# Sequential variants of a minibinder against a DivIVA domain-containing protein

The target is the DivIVA domain-containing protein from *Actinokineospora*.

Target sequence: MSLTPETVREVTFDKAPFGKRGYHEDQVDDFLDRVEAALSGRVALSVAEVREIAFDAAPRVKRGYNEDQVDEFLDSVAAELQARAVEDALKVIPANSEAPYLPLPPAPPGTRGYHPTDVERLAHLLDRAANEHGAGPTAEQVEGLRIGLSAYPGQGYHPGAVDAIKDAWLAVLRRR

Starting minibinder, the first template: MSAREEFEEIVRRAEEYLERRPDDEGGLAIYLRYILAKVRSGEIDYEDPARQFFKFLVRELER

A model of the two together, with the target as the first chain:
């Protein structure tokens, strides 16, 4: 089920278990306000920001939010933001378009390389980055593209080489 | 600078990078060796659509 701004407004967390302080409630609530705004399209919020957020422990005199519950909810938020970012980046590519040719080495013998379909999607995003300077994909959109392993050893592209190309473009996009 | 001259300079830079790092097994080195092999065989030249990715990666070597 997709997360919505209403889902975020309505989420509740139990207090931390007895003997634990839990997450500082105001800090969690403030971040959830950012999440709601992001899901409403009002502010930017990256998957990385959600995964890197750290909350202080609640003050000793009160128990904060259950850490596991907050963490689990934020995992759902990260997944939603990632799905939206990838979908947005792919919308401009015609459904039957052939991927730009991106000559890449095959996976090492006996290993599973990156799945060709996912690498093809990466090639489309990077082609846009190279040719649509101001209108091309953002770093968040490129970073959010999931690239899985091929089903069997001996298939797919060399992960190290693909990662190097992706990382180099992320560095460029973050400086724009 | 012409497209051919720009491509030739980029190839030279990639070759110099690898010459200084003959044992580099990282993903960038693997990619560069692969592309340079295709350039030597004539499979890739200054008119190939892939030249932009190659050019970009070589420029990042200066970082």

The structures and the binding outcomes below are all computed; no measured affinity supports any of them.

## 1. F53H + E60W

Both swaps lie on helix 3 of the binder. In the template, F53 packs against L102, L126, D127 and W169 of the target, while E60 rests on A168 and forms a salt bridge with R175. The first swap replaces a hydrophobic ring with a polar one, and the second replaces an acid with a large aromatic.

In comparison to the template, the binder carrying F53H + E60W shows a large predicted gain in affinity for the target. H53 keeps L102 and L126, adds A130 and hydrogen-bonds to D127; W60 keeps A168 but gives up the salt bridge. A polar ring probably suits the acidic D127 better than phenylalanine does, though this pair alone cannot divide the credit. Both swaps enter the template.

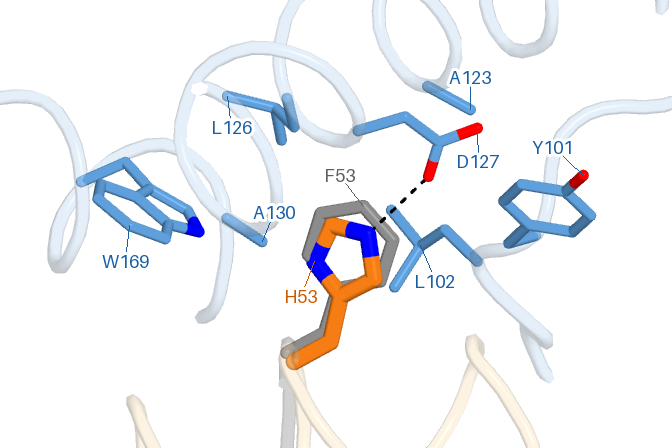
Close-up of F53H, with the old side chain in gray, the new one in orange and target residues including L102, L126, D127 and W169 in blue. These views use one predicted model apiece and draw its polar contacts as dashes; the description keeps to bonds found in a majority of the models.

## 2. Q52V + H53N

These neighbors sit on helix 3. Q52 packs on A130 and N131 of the target, and H53 holds L102, L126 and A130 while hydrogen-bonding to D127. Valine removes the polar group at 52; asparagine keeps polarity at 53 but loses the ring.

The predicted affinity of the Q52V + H53N variant for the target decreases. V52 now only grazes A130, and N53 keeps L102 alone, with its hydrogen bond moved to W169. The smaller side chains probably cover less of the target, but the two effects cannot be separated. The template stays as it was.

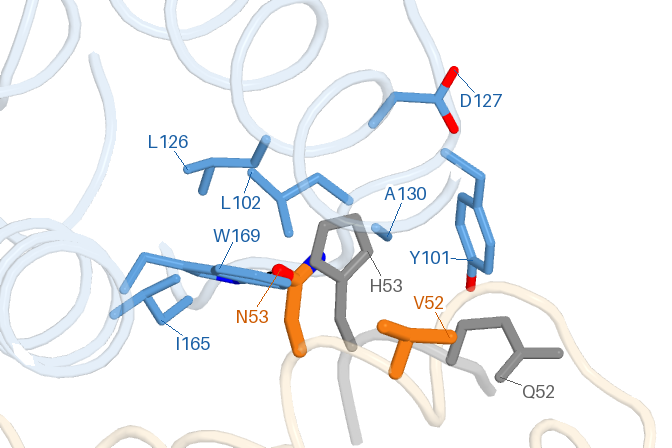
Close-up of H53N and Q52V, with target residues including L102, L126, D127, A130 and W169.

## 3. I35L

I35 is on helix 2 of the binder, where it packs on P103 of the target. Leucine has the same size and the same greasy character, but branches differently.

Swapping in I35L is predicted to leave the binder a stronger binder of the target. L35 still packs on P103, so its own contact does not explain the gain. The visible change is at the binder's Y31, which now hydrogen-bonds to the backbone of P103 and also packs on P105 and A161. The altered side-chain shape may allow this, but that is only an inference. L35 joins the template.

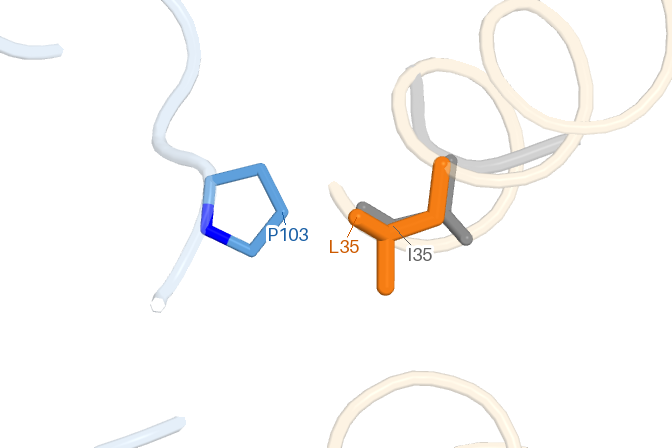
Close-up of I35L beside target residue P103.

## 4. L35F

The same helix 2 position is changed again. L35 packs on P103 of the target, and phenylalanine would offer that proline a larger, aromatic surface.

Per the predictions, L35F appears to compromise binding severely. F35 still packs on P103, and the binder's L57 gains I165. In exchange, Y31 loses P105 and A161, and F56 loses I165. The likely reason is bulk: the ring keeps its own contact while neighboring ones are lost. L35 remains in the template.

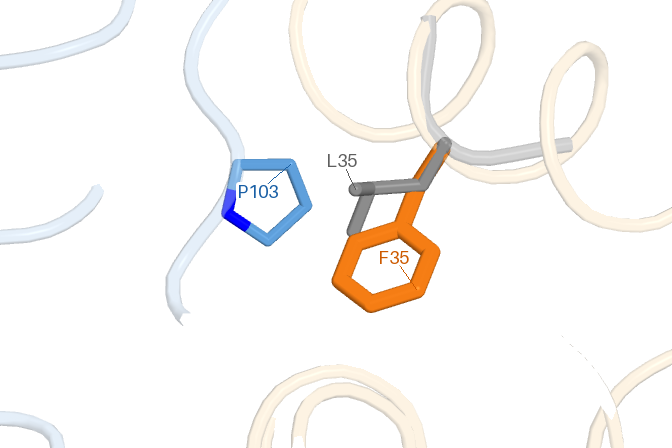
Close-up of L35F beside target residue P103.

## 5. H53F

H53 on helix 3 packs on Y101, L102 and L126 of the target and hydrogen-bonds to D127. This swap restores the phenylalanine of the starting design, now with W60 and L35 present.

All told, the H53F variant is predicted to bind the target far more weakly. F53 packs only on L102, and W60 loses V172. Phenylalanine's side chain cannot hydrogen-bond to D127, which probably accounts for part of the loss. Because the swap is made alone, it supports histidine at this position. H53 stays.

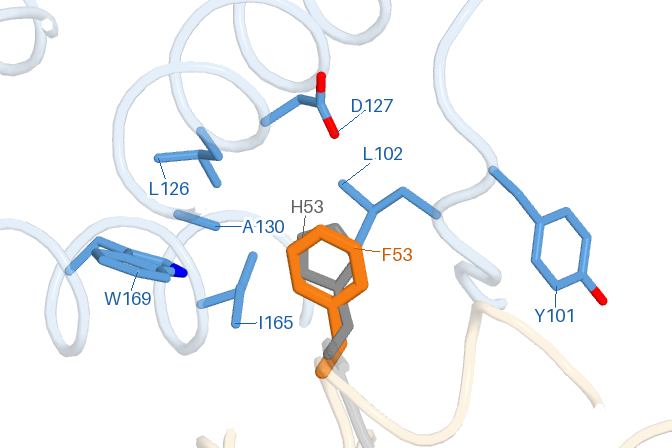
Close-up of H53F, with target residues including Y101, L102, L126 and D127.

## 6. L35I + P49V

L35 on helix 2 packs on P103 of the target, and P49 on helix 3 packs on Y101. The variant returns position 35 to its original isoleucine and replaces the proline with valine.

Relative to the template, L35I + P49V seems to strongly disfavor complex formation with the target, as modelled. I35 still packs on P103, but V49 has no steady contact and the whole pose shifts. Y31 loses its hydrogen bond to the backbone of P103, and A50 loses P103. Valine may fill the place of proline poorly against Y101, yet neither swap can be blamed alone. The template is unchanged.

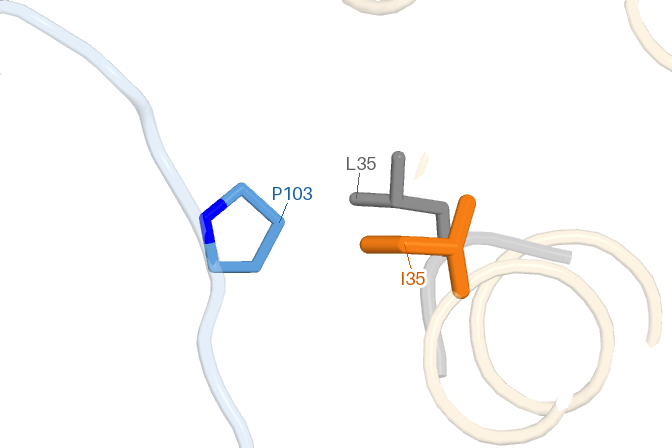
Close-up of L35I beside target residue P103.

## 7. L28V

L28, on helix 2, packs on A164 of the target. Valine is also hydrophobic but shorter.

In comparison to the template, the binder carrying L28V shows a predicted loss of affinity for the target. V28 makes only faint contact with G160 and A164. H53 gains packing and a hydrogen bond at W169, but F56 loses I165 and A168. The shorter side chain probably reaches the target less well. L28 is kept.

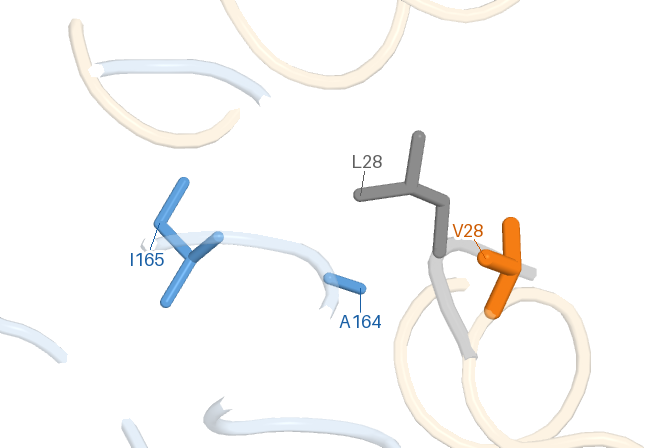
Close-up of L28V, with target residues A164 and I165.

## 8. Y34V

Y34 on helix 2 packs on P103, L104 and P105 of the target and hydrogen-bonds to the backbone of L104. Valine removes both the ring and the hydroxyl.

The predicted affinity of the Y34V variant for the target falls sharply. V34 touches P103 only lightly, and A50 loses its packing on that proline. New contacts from L28 and L57 to I165 do not compensate. A small aliphatic side chain can supply neither the aromatic surface nor the hydrogen bond, a likely cause of the loss. Y34 remains.

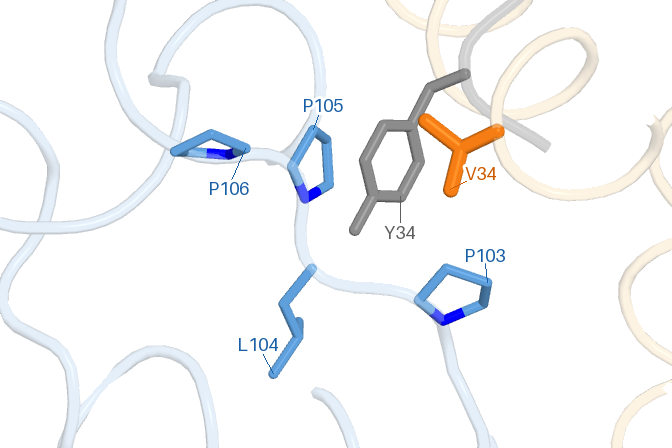
Close-up of Y34V, with target residues P103, L104, P105 and P106.

## 9. Y31H

Y31 on helix 2 hydrogen-bonds to the backbone of P103 and packs on P103, L104, P105, A161 and I165 of the target. Histidine is a smaller ring that can still hydrogen-bond.

Swapping in Y31H is predicted to leave the binder a stronger binder of the target. H31 keeps the hydrogen bond and its packing on L104, P105 and I165, but gives up P103 and A161. Nearby, Y34 gains P106. Position 31 itself makes fewer contacts, so they do not fully explain the gain; a smaller polar ring may simply fit better here. H31 joins the template.

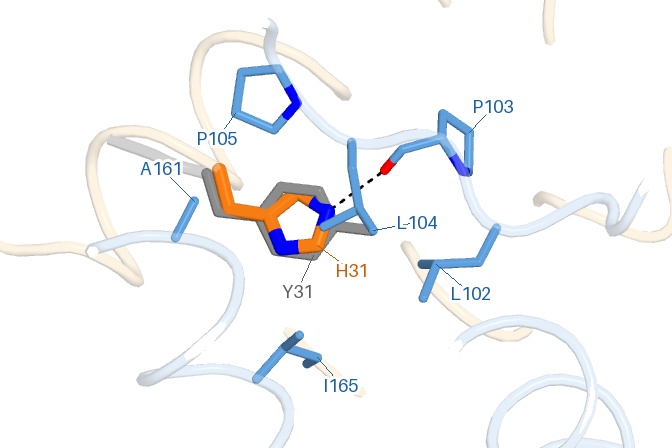
Close-up of Y31H, with target residues including P103, L104, P105, A161 and I165.

## 10. Y34R

Y34 now packs on P103, L104, P105 and P106 of the target and hydrogen-bonds to the backbone of L104. Arginine is long and can hydrogen-bond, but it carries a positive charge and no aromatic ring.

Per the predictions, Y34R appears to compromise binding severely. The modelling finds no reliable placement for this binder, so no new contacts can be read. A charged chain is probably a poor substitute for an aromatic one among prolines and a leucine. The template keeps Y34.

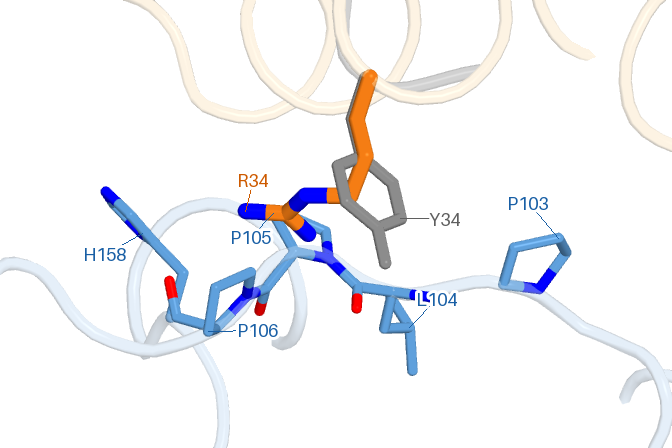
Close-up of Y34R, the variant laid onto the earlier design's pose, with target residues including P103, L104, P105 and P106.

## 11. A50L

A50 sits on helix 3, where its small side chain packs on P103 of the target. Leucine adds hydrophobic bulk.

All told, the A50L variant is predicted to bind the target far more weakly. L50 keeps P103 and gains Y101, and H31 gains L102. However, Y34 loses its hydrogen bond to the backbone of L104, and H53 loses Y101. The extra bulk probably disturbs its neighbors more than its own new contact helps. A50 stays.

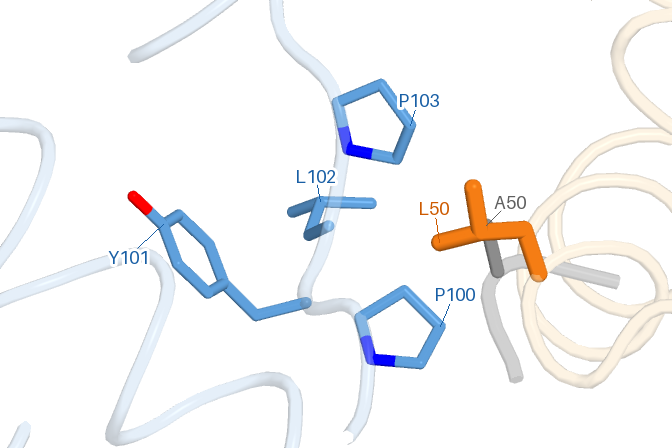
Close-up of A50L, with target residues P100, Y101, L102 and P103.

## 12. H31W

H31 on helix 2 hydrogen-bonds to the backbone of P103 and packs on L104, P105 and I165 of the target. Tryptophan keeps a ring able to hydrogen-bond but is much larger.

Relative to the template, H31W seems to disfavor complex formation with the target, as modelled. W31 retains the hydrogen bond, L104 and I165, and exchanges P105 for L102. With the hydrogen bond intact, excess size is the more plausible problem. H31 is retained.

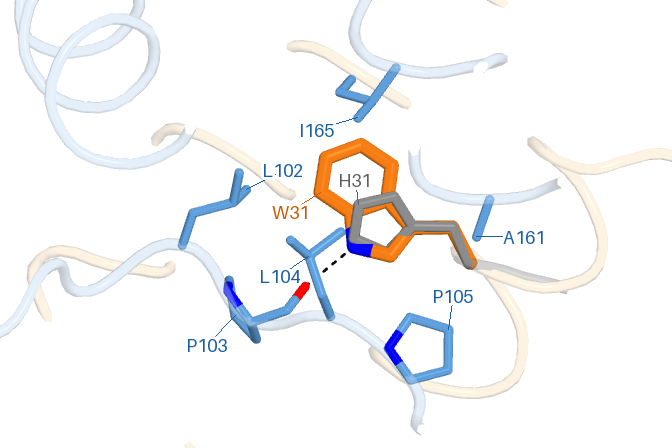
Close-up of H31W, with target residues including L102, P103, L104, P105 and I165.

## 13. Y34L

Y34 again contacts P103, L104, P105 and P106 of the target, with its hydrogen bond to the backbone of L104. Leucine is hydrophobic but has neither ring nor hydroxyl.

In comparison to the template, the binder carrying Y34L shows a large predicted loss of affinity for the target. As with arginine, the modelling gives no trustworthy pose. Greasiness alone is apparently not enough here; tyrosine's ring and hydroxyl together probably matter. Y34 stays.

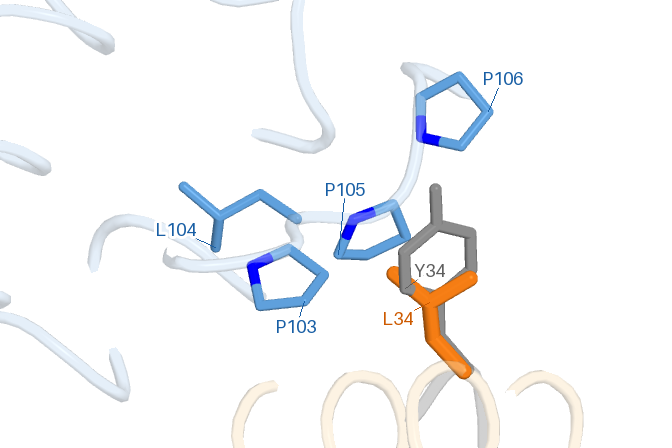
Close-up of Y34L, the variant laid onto the earlier design's pose, with target residues P103, L104, P105 and P106.

## 14. L28V

This helix 2 swap returns, now with H31 in the template. L28 packs on A164 of the target, and valine again shortens the side chain.

The predicted affinity of the L28V variant for the target is essentially maintained. V28 only brushes A164, while H31 gains A161 and L57 gains I165. These gains may offset the weaker contact, making the cost of valine dependent on its surroundings. With no clear advantage, V28 is not carried forward.

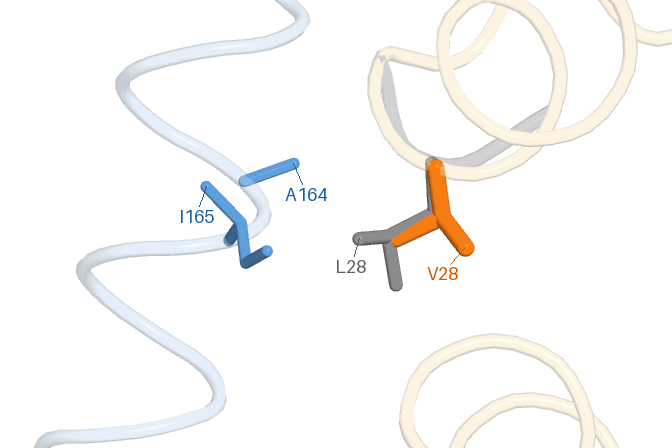
Close-up of L28V, with target residues A164 and I165.

## 15. H53F

H53 now packs on Y101, L102, L126 and A130 of the target and hydrogen-bonds to D127. Phenylalanine is tried again, this time alongside H31.

Swapping in H53F is predicted to leave the binder a much weaker binder of the target. F53 packs on L102 and I165 only, Y34 loses its hydrogen bond to the backbone of L104, and F56 loses I165. The missing polar partner for D127 is again a likely contributor. H53 remains.

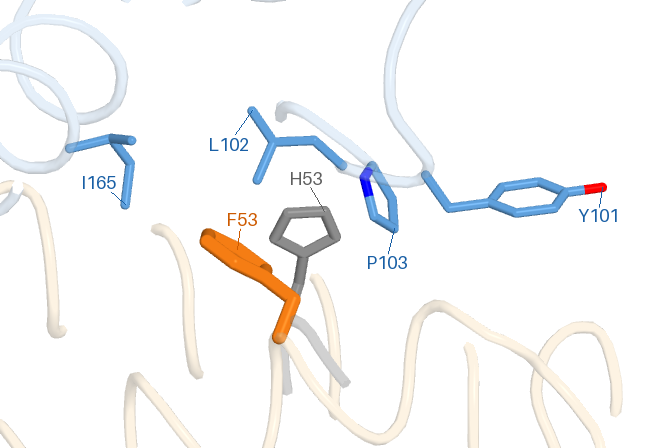
Close-up of H53F, the old binder laid onto the new pose, with target residues Y101, L102, P103 and I165.

## 16. L57F

L57 on helix 3 makes only slight contact with I165 of the target. Phenylalanine is larger and aromatic.

Per the predictions, L57F appears to compromise binding severely. F57 packs on I165 more fully than leucine does, so the contacts do not explain the loss. The added bulk may be poorly accommodated, but this is uncertain. L57 stays.

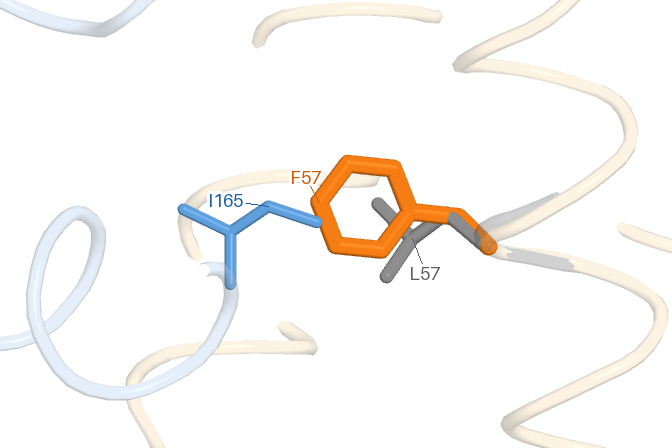
Close-up of L57F beside target residue I165.

## 17. H53V + F56A

Both positions are on helix 3. H53 holds Y101, L102, L126, A130 and D127 of the target, and F56 packs on I165, A168, W169 and V172. Both replacements are smaller and nonpolar.

All told, the H53V + F56A variant is predicted to bind the target far more weakly. V53 packs on L102 and I165, and A56 keeps only W169. H31 gains a hydrogen bond to the backbone of A161, but L28 loses A164. Lost polarity at 53 and lost size at 56 could both contribute, in unknown shares. The template is unchanged.

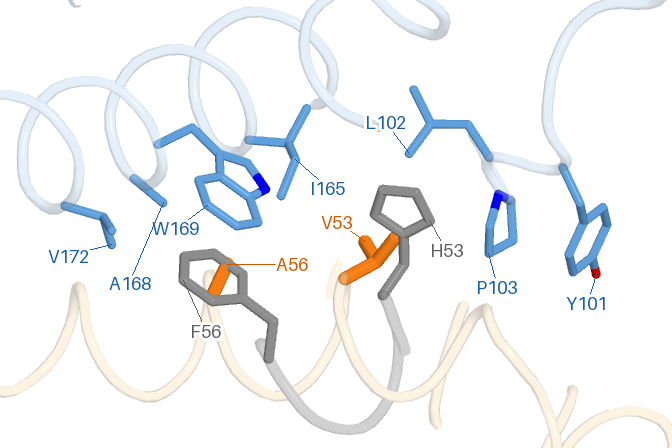
Close-up of H53V and F56A, with target residues including Y101, L102, I165, A168, W169 and V172.

## 18. L35F + Q52S

L35 on helix 2 packs on P103 of the target, and Q52 on helix 3 barely reaches A130. The variant combines a bulkier side chain at 35 with a shorter polar one at 52.

Relative to the template, L35F + Q52S seems to strongly disfavor complex formation with the target, as modelled. No dependable pose emerges, so there are no contacts to interpret. Bulk at 35 is a plausible cause, since L35F alone also fared badly on an earlier template, but the share of Q52S is unknown. Both original residues stay.

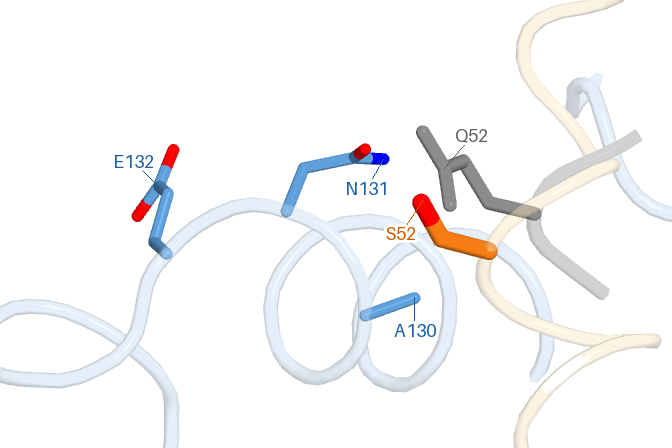
Close-up of Q52S, with target residues A130, N131 and E132.

## 19. I44Y

I44 lies in a loop of the binder and just touches P103 of the target. Tyrosine is larger, aromatic and more polar.

In comparison to the template, the binder carrying I44Y shows a large predicted loss of affinity for the target. Y44 packs more firmly on P103, and L57 gains I165, so the contacts do not account for the result. I44 stays.

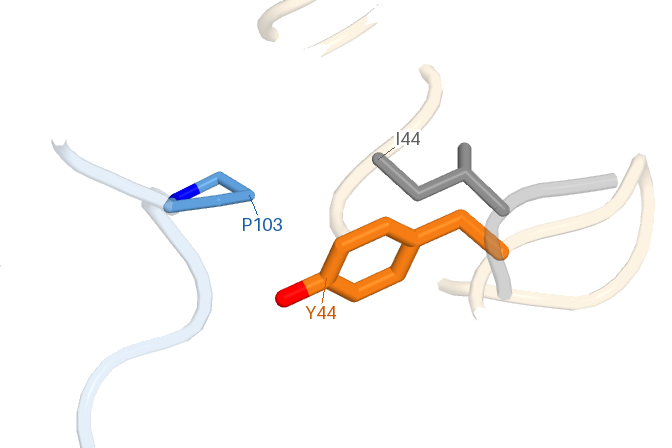
Close-up of I44Y beside target residue P103.

## The resulting design

The best design overall is the variant 9 binder, which carries Y31H, I35L, F53H and E60W. It is predicted to bind far more strongly than the starting design.

Final sequence: MSAREEFEEIVRRAEEYLERRPDDEGGLAIHLRYLLAKVRSGEIDYEDPARQHFKFLVRWLER

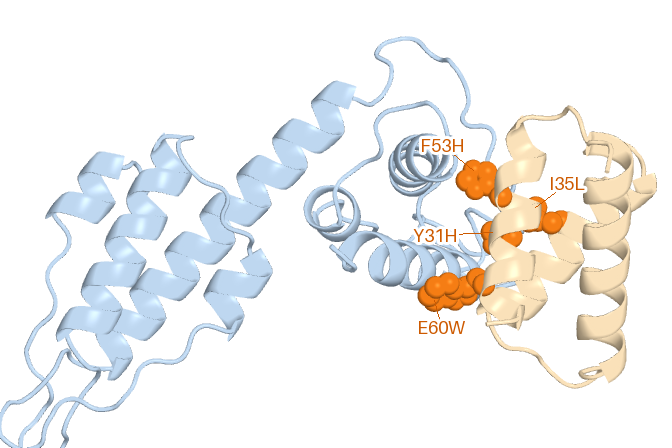
The whole final complex, with the target in pale blue, the binder in pale orange and the side chains that differ from the start as orange spheres.

## What this target wants from a binder

The predictions favor a binder that lays helix 2 along the target's proline-rich loop, P103 to P106, and helix 3 across L102, L126, D127 and the helix from I165 to V172.

Position 34 is the least forgiving: valine, arginine and leucine all fare far worse than tyrosine, which pairs an aromatic ring with a hydrogen bond to the backbone of L104. Position 53 favors histidine, which can both pack and hydrogen-bond to D127. Phenylalanine fails there twice on its own, while asparagine and valine were tried only alongside other swaps.

Position 31 favors a modest ring that hydrogen-bonds to the backbone of P103; histidine outranks both tyrosine and tryptophan. Position 35 favors leucine over isoleucine and phenylalanine, although all three touch P103. Position 28 tolerates valine in one context but not in another, so leucine is the safer choice.

Added bulk is best avoided at positions 50, 57 and 44, even where it brings new contacts. Tryptophan at 60 belongs to the best design, but its own contribution was never isolated, and neither were the effects of changes at 49, 52 and 56. The broader lesson is that a new contact does not guarantee a better prediction: the neighbors must keep theirs too.